# Side-chain replacements in a nanobody directed at a MoaF-like protein

Target, a MoaF-like domain-containing protein from Pseudomonadota: MTDTAFPATGHVFKADYGDPVFRVAFDADGKTLRWAPFAAEDFEAAATTETYKATYIRPGVFMVTWQEADGVTVAHVEDFENDTVHAAITLPDHKFLTLTGSWTRLD

Starting nanobody (VHH): QVQLVESGGGLVQAGGSLTLSCVASGRTPGIRTMGWFRQAPGKEREFVAAINWFLGDTNYADSVKGRFTISRDDAKNTVYLQMNSLKPEETAVYYCAARTSNLLSPDPDEYNYWGQGTQVTVSS

Structure prediction before any mutation:
Amino acid sequence: MTDTAFPATGHVFKADYGDPVFRVAFDADGKTLRWAPFAAEDFEAAATTETYKATYIRPGVFMVTWQEADGVTVAHVEDFENDTVHAAITLPDHKFLTLTGSWTRLD
Amino acid sequence: QVQLVESGGGLVQAGGSLTLSCVASGRTPGIRTMGWFRQAPGKEREFVAAINWFLGDTNYADSVKGRFTISRDDAKNTVYLQMNSLKPEETAVYYCAARTSNLLSPDPDEYNYWGQGTQVTVSS
């Protein structure tokens, strides 16, 4: 039986690209996440809320996508089996970033 | 409600240095860029420097490049402006500003939030 449920719902993850490093909290509603720099001492004060879509790829691997209010577009490949994340990010000025990092649960 | 609070202003002799701080407090959702503007009496508010939260990219006014450095402390939601080799014409009220975009705009009309300002006086 393939488990197609998104494993991050209701949980907090660290996206560690070295520089930058983020805390990503997936809300229990399965629809929104909040994120801030990992170093932020007051996550709730620093966090930005995003509406995301999680797409099942294979067991333990999801593509997670969202668009931010200023037009930043993010695509993650979140690998819960191997604890990796790959991000493709397009900025509003069309600068394009590809990041690879570790993806670990914090709670 | 976001509040930006500047500190570190004061009186300094020409050629001296000052460090300004700006702390963002309250709920700061969506703030991506913080920067500094200054306004001398009778003049328009002028861009000094900006830094974005995500990548740490910076933008500086040409008049301050090489002398001023903007930096940030993500843990404290604070930006700093290190001002070296200060000139008397840099006497002004310095304002912290913040916006909800990663773009480092020199246009004050693009900034969503503003501090009350801190006075910097550079004596000859």

The target site combines nonpolar strand residues (Phe22, Trp35, Ile89, Leu91, Leu97), acidic residues (Glu50, Glu68, Asp70), a helical segment at Ala45 and a loop bearing Pro92 and Asp93. None of these nanobodies has been made or assayed, so all structures and effects on binding are predictions.

Residues are numbered sequentially along each chain, without an antibody numbering scheme. Each mutant is compared with the parent sequence, meaning the best design up to that point. The first parent is the starting nanobody, which has no reliable placement on the target.

## The CDR loops and the target's strands

The CDR2 pair F54D and L55N is predicted to be harmful. Two hydrophobic side chains become polar, which could leave less surface to bury. Neither mutant nor parent docks convincingly, however, so no contacts explain the difference.

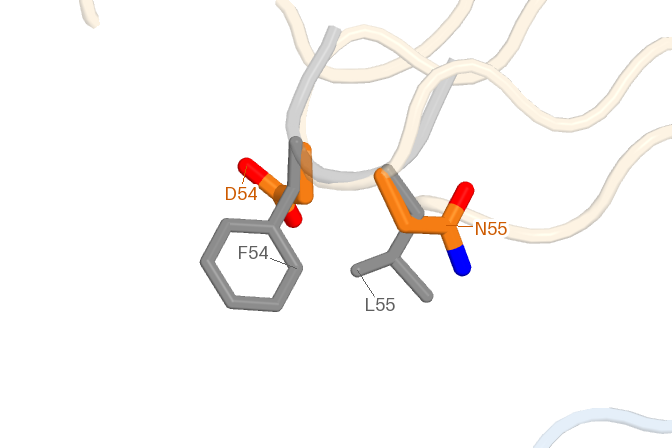
F54D and L55N, with the old binder laid onto the new pose and no target residue near enough to draw; close-ups show old side chains in gray, new ones in orange and target residues in blue. These views use one predicted model apiece and draw its polar contacts as dashes; some don't hold up in repeat predictions, and the text doesn't count them.

N102S, in CDR3, is predicted to be very helpful. A defined pose emerges, in which the binder's Ser102 hydrogen-bonds to the target's Asp70 through both backbone and side chain and rests against target Pro92. Serine probably suits this spot because it offers the carboxylate a hydrogen-bond donor while taking up little room. The mutant becomes the parent sequence.

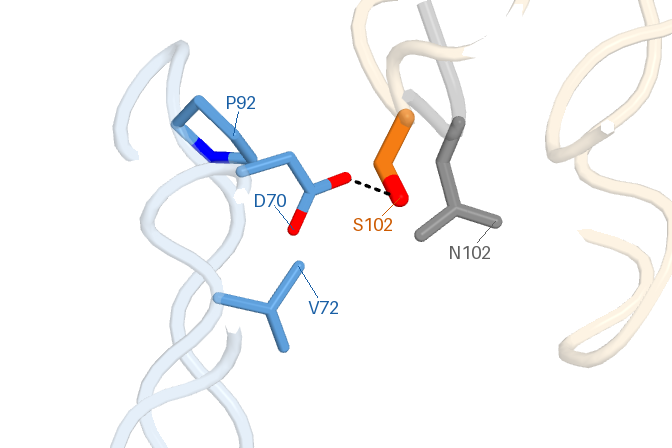
N102S with target Asp70, Val72 and Pro92.

Together, P29G, L55F, D57L and S101D are predicted to be helpful, and all four are retained. In CDR1, Pro29 only grazed target Ala45, whereas Gly29, which has the amide hydrogen that proline lacks, forms backbone hydrogen bonds with Ala45 and Thr48. The binder's Thr28 also bonds to the Ala45 backbone, and its Arg32 gains a salt bridge to Glu50 and packing against Glu68. In CDR2, Phe55 keeps leucine's contacts with target Phe22, Ile89 and Leu97 and extends them to Pro20 and Leu99.

The other two replacements look less favorable: Leu57 gives up a salt bridge with target Lys95, and Asp101 brings a negative charge close to target Asp70. The gains presumably outweigh these costs, but no single replacement can be credited.

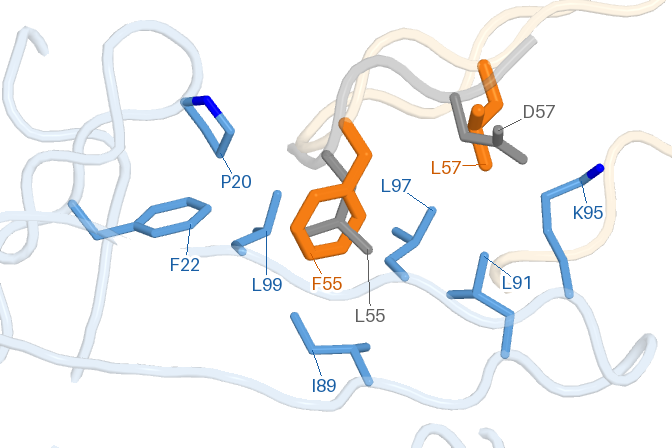
L55F and D57L with target Pro20, Phe22, Ile89, Lys95 and Leu97.

The combination G29L, R32K, F55S and L103G is predicted to be very harmful, and the model no longer settles on a pose. In the parent, Gly29 bonds to the target's Ala45 and Thr48, Arg32 pairs with Glu50, Glu68 and Asp70, Phe55 covers the nonpolar strands, and Leu103 lies against Pro92 and Asp93. With all three loops disturbed at once, the cause cannot be localized.

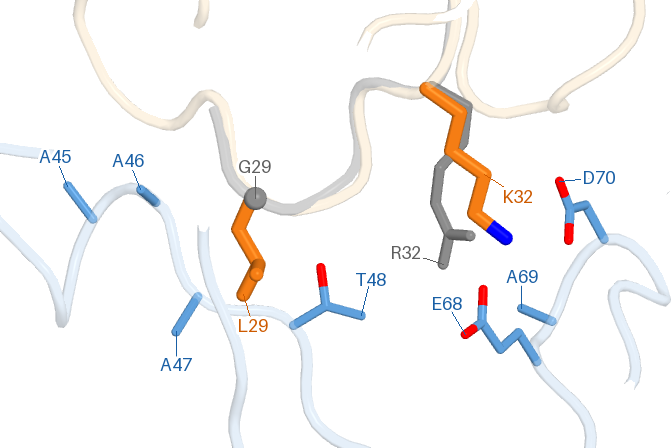
G29L and R32K, laid onto the parent's pose, with target Ala45, Thr48, Glu68 and Asp70.

A mutant carrying F55L and L57K is also predicted to be very harmful. Broad packing by Phe55 dwindles to glancing contacts with target Pro20, Leu91 and Leu97, and the binder's Asp101 stops packing against Asp70. Lys57 reaches target Leu97, but it places a positive charge where Leu57 brushed Lys95. Either reduced burial or the unsuitable charge could be responsible.

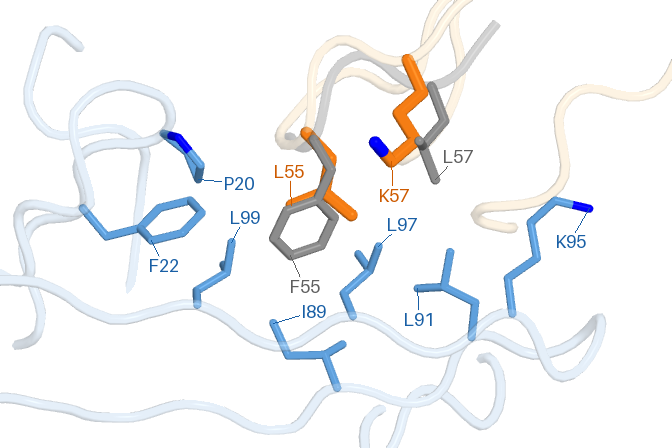
F55L and L57K with target Pro20, Phe22, Leu91, Lys95 and Leu97.

For R27T, F55W, T100S and S102A, the predicted effect is strongly harmful. Thr27 loses arginine's hydrogen bond to the backbone of target Glu44, and Ala102, lacking a hydroxyl, holds Asp70 by its backbone alone. Ser100 touches Asp70 as lightly as threonine did. Trp55 keeps all of phenylalanine's partners and adds target Tyr17, so wider contact at this position is not enough to save the mutant. The lost hydrogen bonds are a plausible cause.

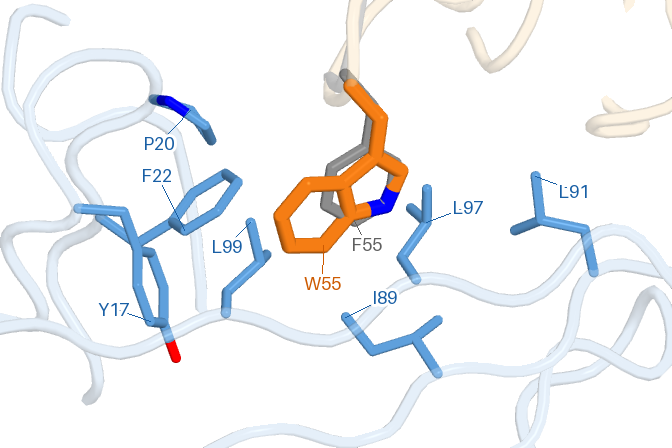
F55W with target Tyr17, Pro20, Phe22, Ile89 and Leu97.

## CDR2 and the surface around target Trp35

T28L, F54A and L103T are jointly predicted to be helpful and pass into the parent sequence. Leu28 preserves the bond to target Ala45, which requires only backbone atoms. Ala54 still packs against target Phe22 and Trp35 but no longer reaches Pro37, and Thr103 meets Pro92 and Asp93 more lightly than leucine did. The binder's Phe55 also loses contact with Pro20, and its Ser102 with Pro92. Smaller side chains may let the loops seat more comfortably, but the contacts themselves do not explain the gain.

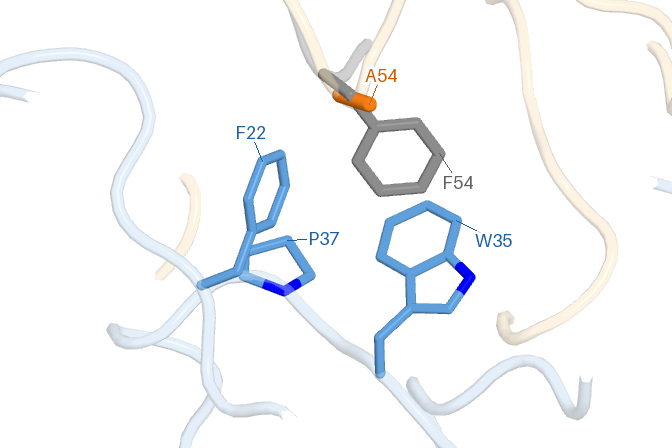
F54A with target Phe22, Trp35 and Pro37.

The pair T33V and W53V is predicted to be helpful as well, and is carried forward. The binder's residue 33 has no lasting target contact before or after, and Val53 loses tryptophan's faint contact with target Pro37. Meanwhile, binder Ser102 regains its packing against Pro92. The benefit may be indirect, arising from how these residues support the loops.

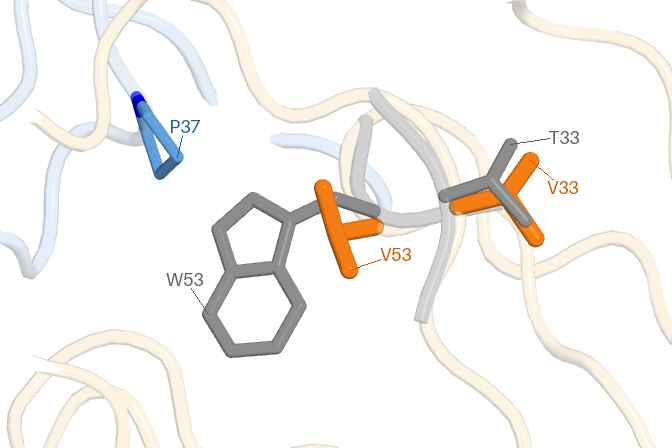
W53V and T33V with target Pro37.

## The acidic cluster and the adjoining nonpolar patch

G26L, L57K and S102D together are predicted to be highly harmful, leaving no dependable pose. In the parent, Gly26 skims target Ala45, Leu57 packs against Leu97, and Ser102 bonds to Asp70 while touching Leu91 and Pro92. Aspartate at 102 would set one carboxylate against another, although the added bulk at 26 and the charge at 57 may contribute.

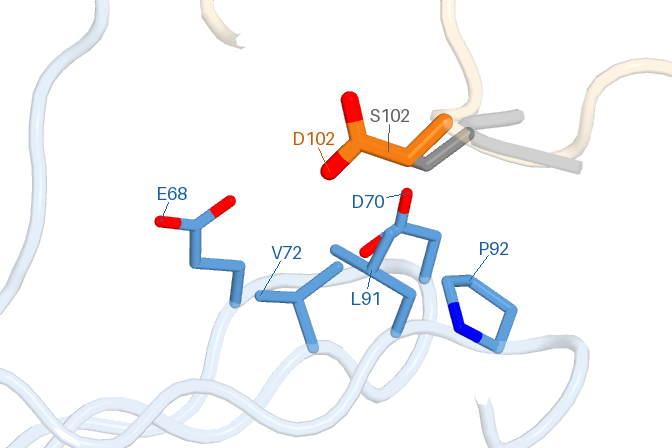
S102D with target Glu68, Asp70, Val72, Leu91 and Pro92.

On its own, F55L is predicted to be harmless, with no clear gain, and the parent keeps Phe55. Leucine retains target Ile89 and Leu97 and trades Phe22 for Leu91, while binder Ser102 slips off Pro92. An aromatic ring therefore seems dispensable here. This shifts suspicion toward lysine in the earlier F55L and L57K mutant, although that mutant had a different parent.

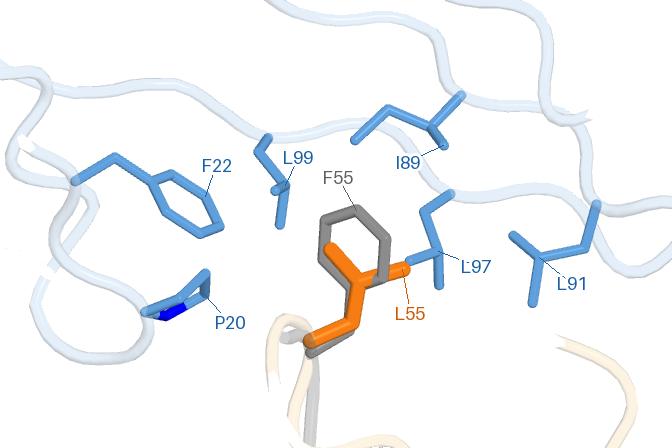
F55L with target Phe22, Ile89, Leu91 and Leu97.

The set R32Q, L57F, D101V and S102M is predicted to be very harmful. Neutral Gln32 forfeits the salt bridges to target Glu68 and Asp70, and Met102 loses the side-chain bond to Asp70, packing on Val72 in place of Leu91 and Pro92. In the binder's framework, Arg72 loses its salt bridge to target Asp19 while Ala75 meets Glu41. Phe57 adds contacts with Leu91 and Lys95, and Val101 removes a like charge and packs on Asp70 and Pro92. These additions apparently cannot replace the polar anchors.

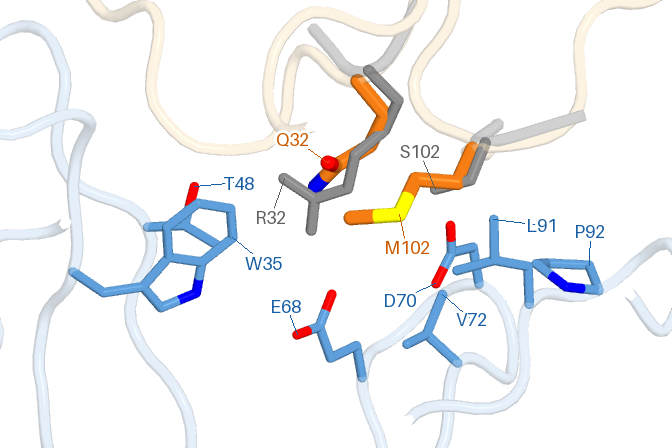
S102M and R32Q with target Glu68, Asp70, Val72 and Pro92.

Restoring four starting residues through V33T, A54F, F55L and S102N is predicted to be very harmful. Thr33 remains out of contact, Phe54 recovers target Pro37, and Leu55 again swaps Phe22 for Leu91. Asn102 makes both kinds of hydrogen bond to Asp70 but touches Val72 instead of Pro92, suggesting that serine's advantage involves size as well as bonding. The binder's Leu28 loses its bond to Ala45 and its Arg32 the bridge to Glu68, as might happen if bulkier residues displaced the loops.

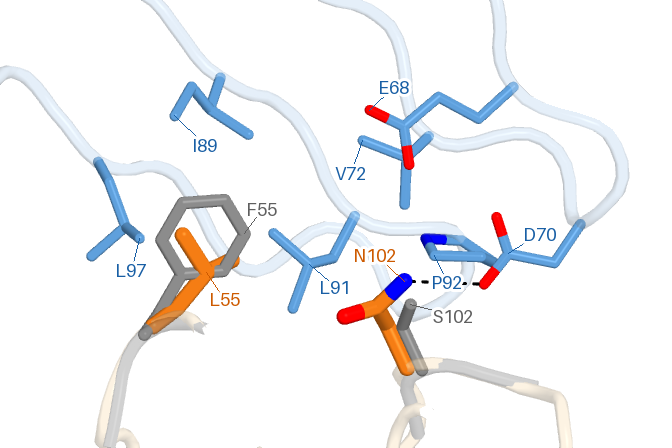
S102N and F55L with target Asp70, Val72, Ile89, Leu91 and Leu97.

Shortening two CDR2 side chains by A54G and L57V is predicted to be strongly harmful. Where alanine packed against target Phe22 and Trp35, Gly54 only skirts Pro20 and Phe22. Val57 keeps Leu97 and adds Lys95, and binder Phe55 gains Leu91. The missing methyl group and glycine's flexibility offer a likely explanation, though valine's share is unresolved.

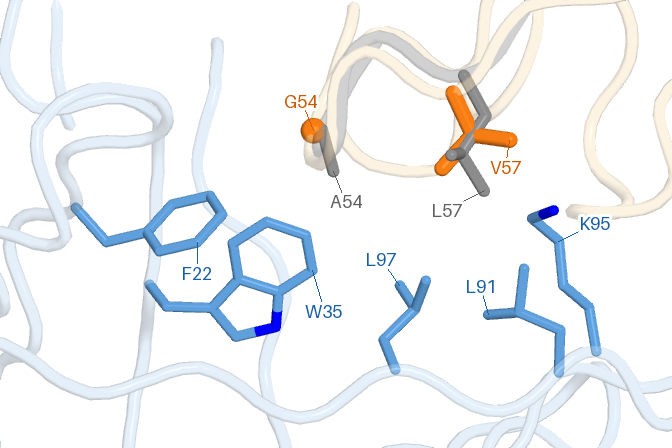
L57V and A54G with target Phe22, Trp35, Lys95 and Leu97.

In CDR3, D101S with S102F is predicted to be very harmful. Ser101 removes the like charge beside target Asp70, and Phe102 packs against Val72, Leu91 and Pro92, but the side-chain hydrogen bond to Asp70 disappears. The result again points to a need for a small donor at 102.

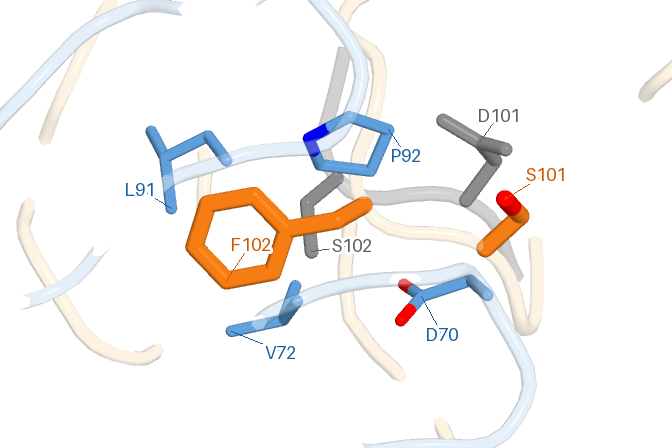
S102F and D101S with target Asp70, Val72, Leu91 and Pro92.

The CDR1 replacements G26K and R32K are predicted to be harmful. Lys32 preserves the salt bridges to target Glu68 and Asp70 and also packs against Asp70. Lys26, however, lacks glycine's light contact with Ala45, and binder Leu28 loses its backbone bond to that residue. An altered loop shape may thus matter more than the exchange of one cation for another.

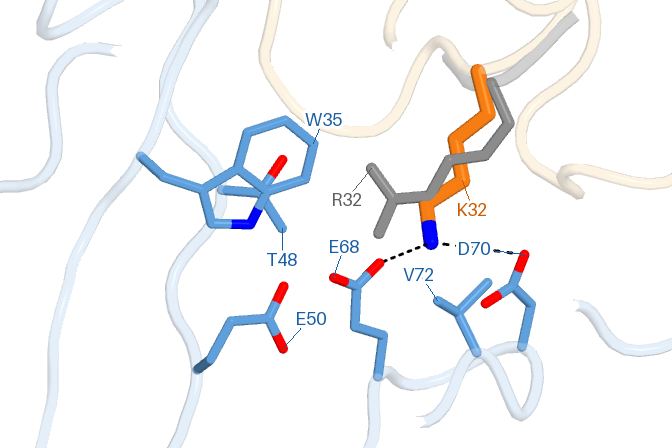
R32K with target Trp35, Glu50, Glu68 and Asp70.

A large harmful effect is predicted for R32E, L57F and D101T. Glu32 turns the salt bridges with target Glu68 and Asp70 into like-charge encounters, the most evident liability. Phe57 spreads across Leu91, Lys95 and Leu97, and neutral Thr101 packs against Asp70, without making up the loss.

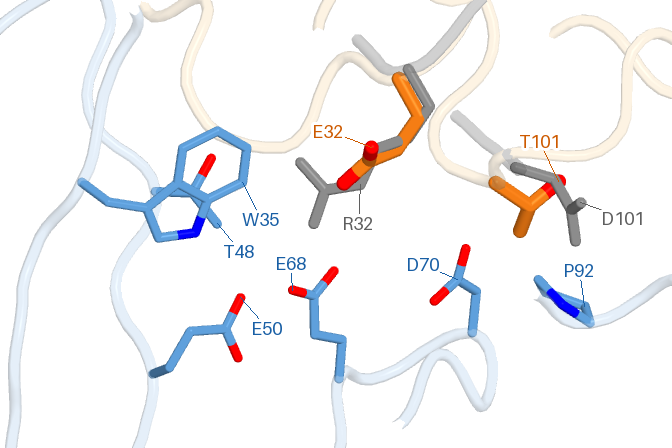
R32E and D101T with target Glu50, Glu68, Asp70 and Pro92.

## The complete interface

The best design arises from the T33V and W53V mutant and carries T28L, P29G, T33V, W53V, F54A, L55F, D57L, S101D, N102S and L103T. It has a well-defined modelled interface and is predicted to bind far better than the starting nanobody.

Final sequence: QVQLVESGGGLVQAGGSLTLSCVASGRLGGIRVMGWFRQAPGKEREFVAAINVAFGLTNYADSVKGRFTISRDDAKNTVYLQMNSLKPEETAVYYCAARTDSTLSPDPDEYNYWGQGTQVTVSS

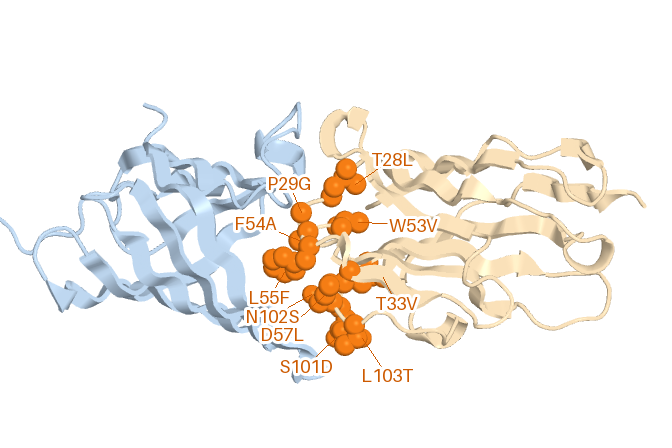
The final complex, with the target in pale blue, the binder in pale orange and side chains that differ from the start as orange spheres.

The predictions favor a small hydroxyl side chain at binder position 102, bonded to target Asp70, and a positive charge at 32, preferably arginine, facing Glu68 and Asp70. They favor a CDR1 shape, with glycine at 26 and 29, that lets the backbone of residues 28 and 29 pair with target Ala45. On the nonpolar strands, they favor alanine at 54 against Phe22 and Trp35, phenylalanine or leucine at 55 against Ile89 and Leu97, and leucine at 57. Binder Thr103 rests on target Asp93, while framework Arg72 and Asp74, neither of which is varied, meet Asp19 and Pro37.

Mutants with a bulky or acidic residue at 102, a neutral or acidic residue at 32, glycine at 54 or lysine at 57 all fare poorly in the predictions, though mostly in combination with other changes. Whether Asp101 helps or is merely tolerated remains open. Above all, the predictions disfavor adding nonpolar contact at the expense of the hydrogen bonds and salt bridges around target Asp70.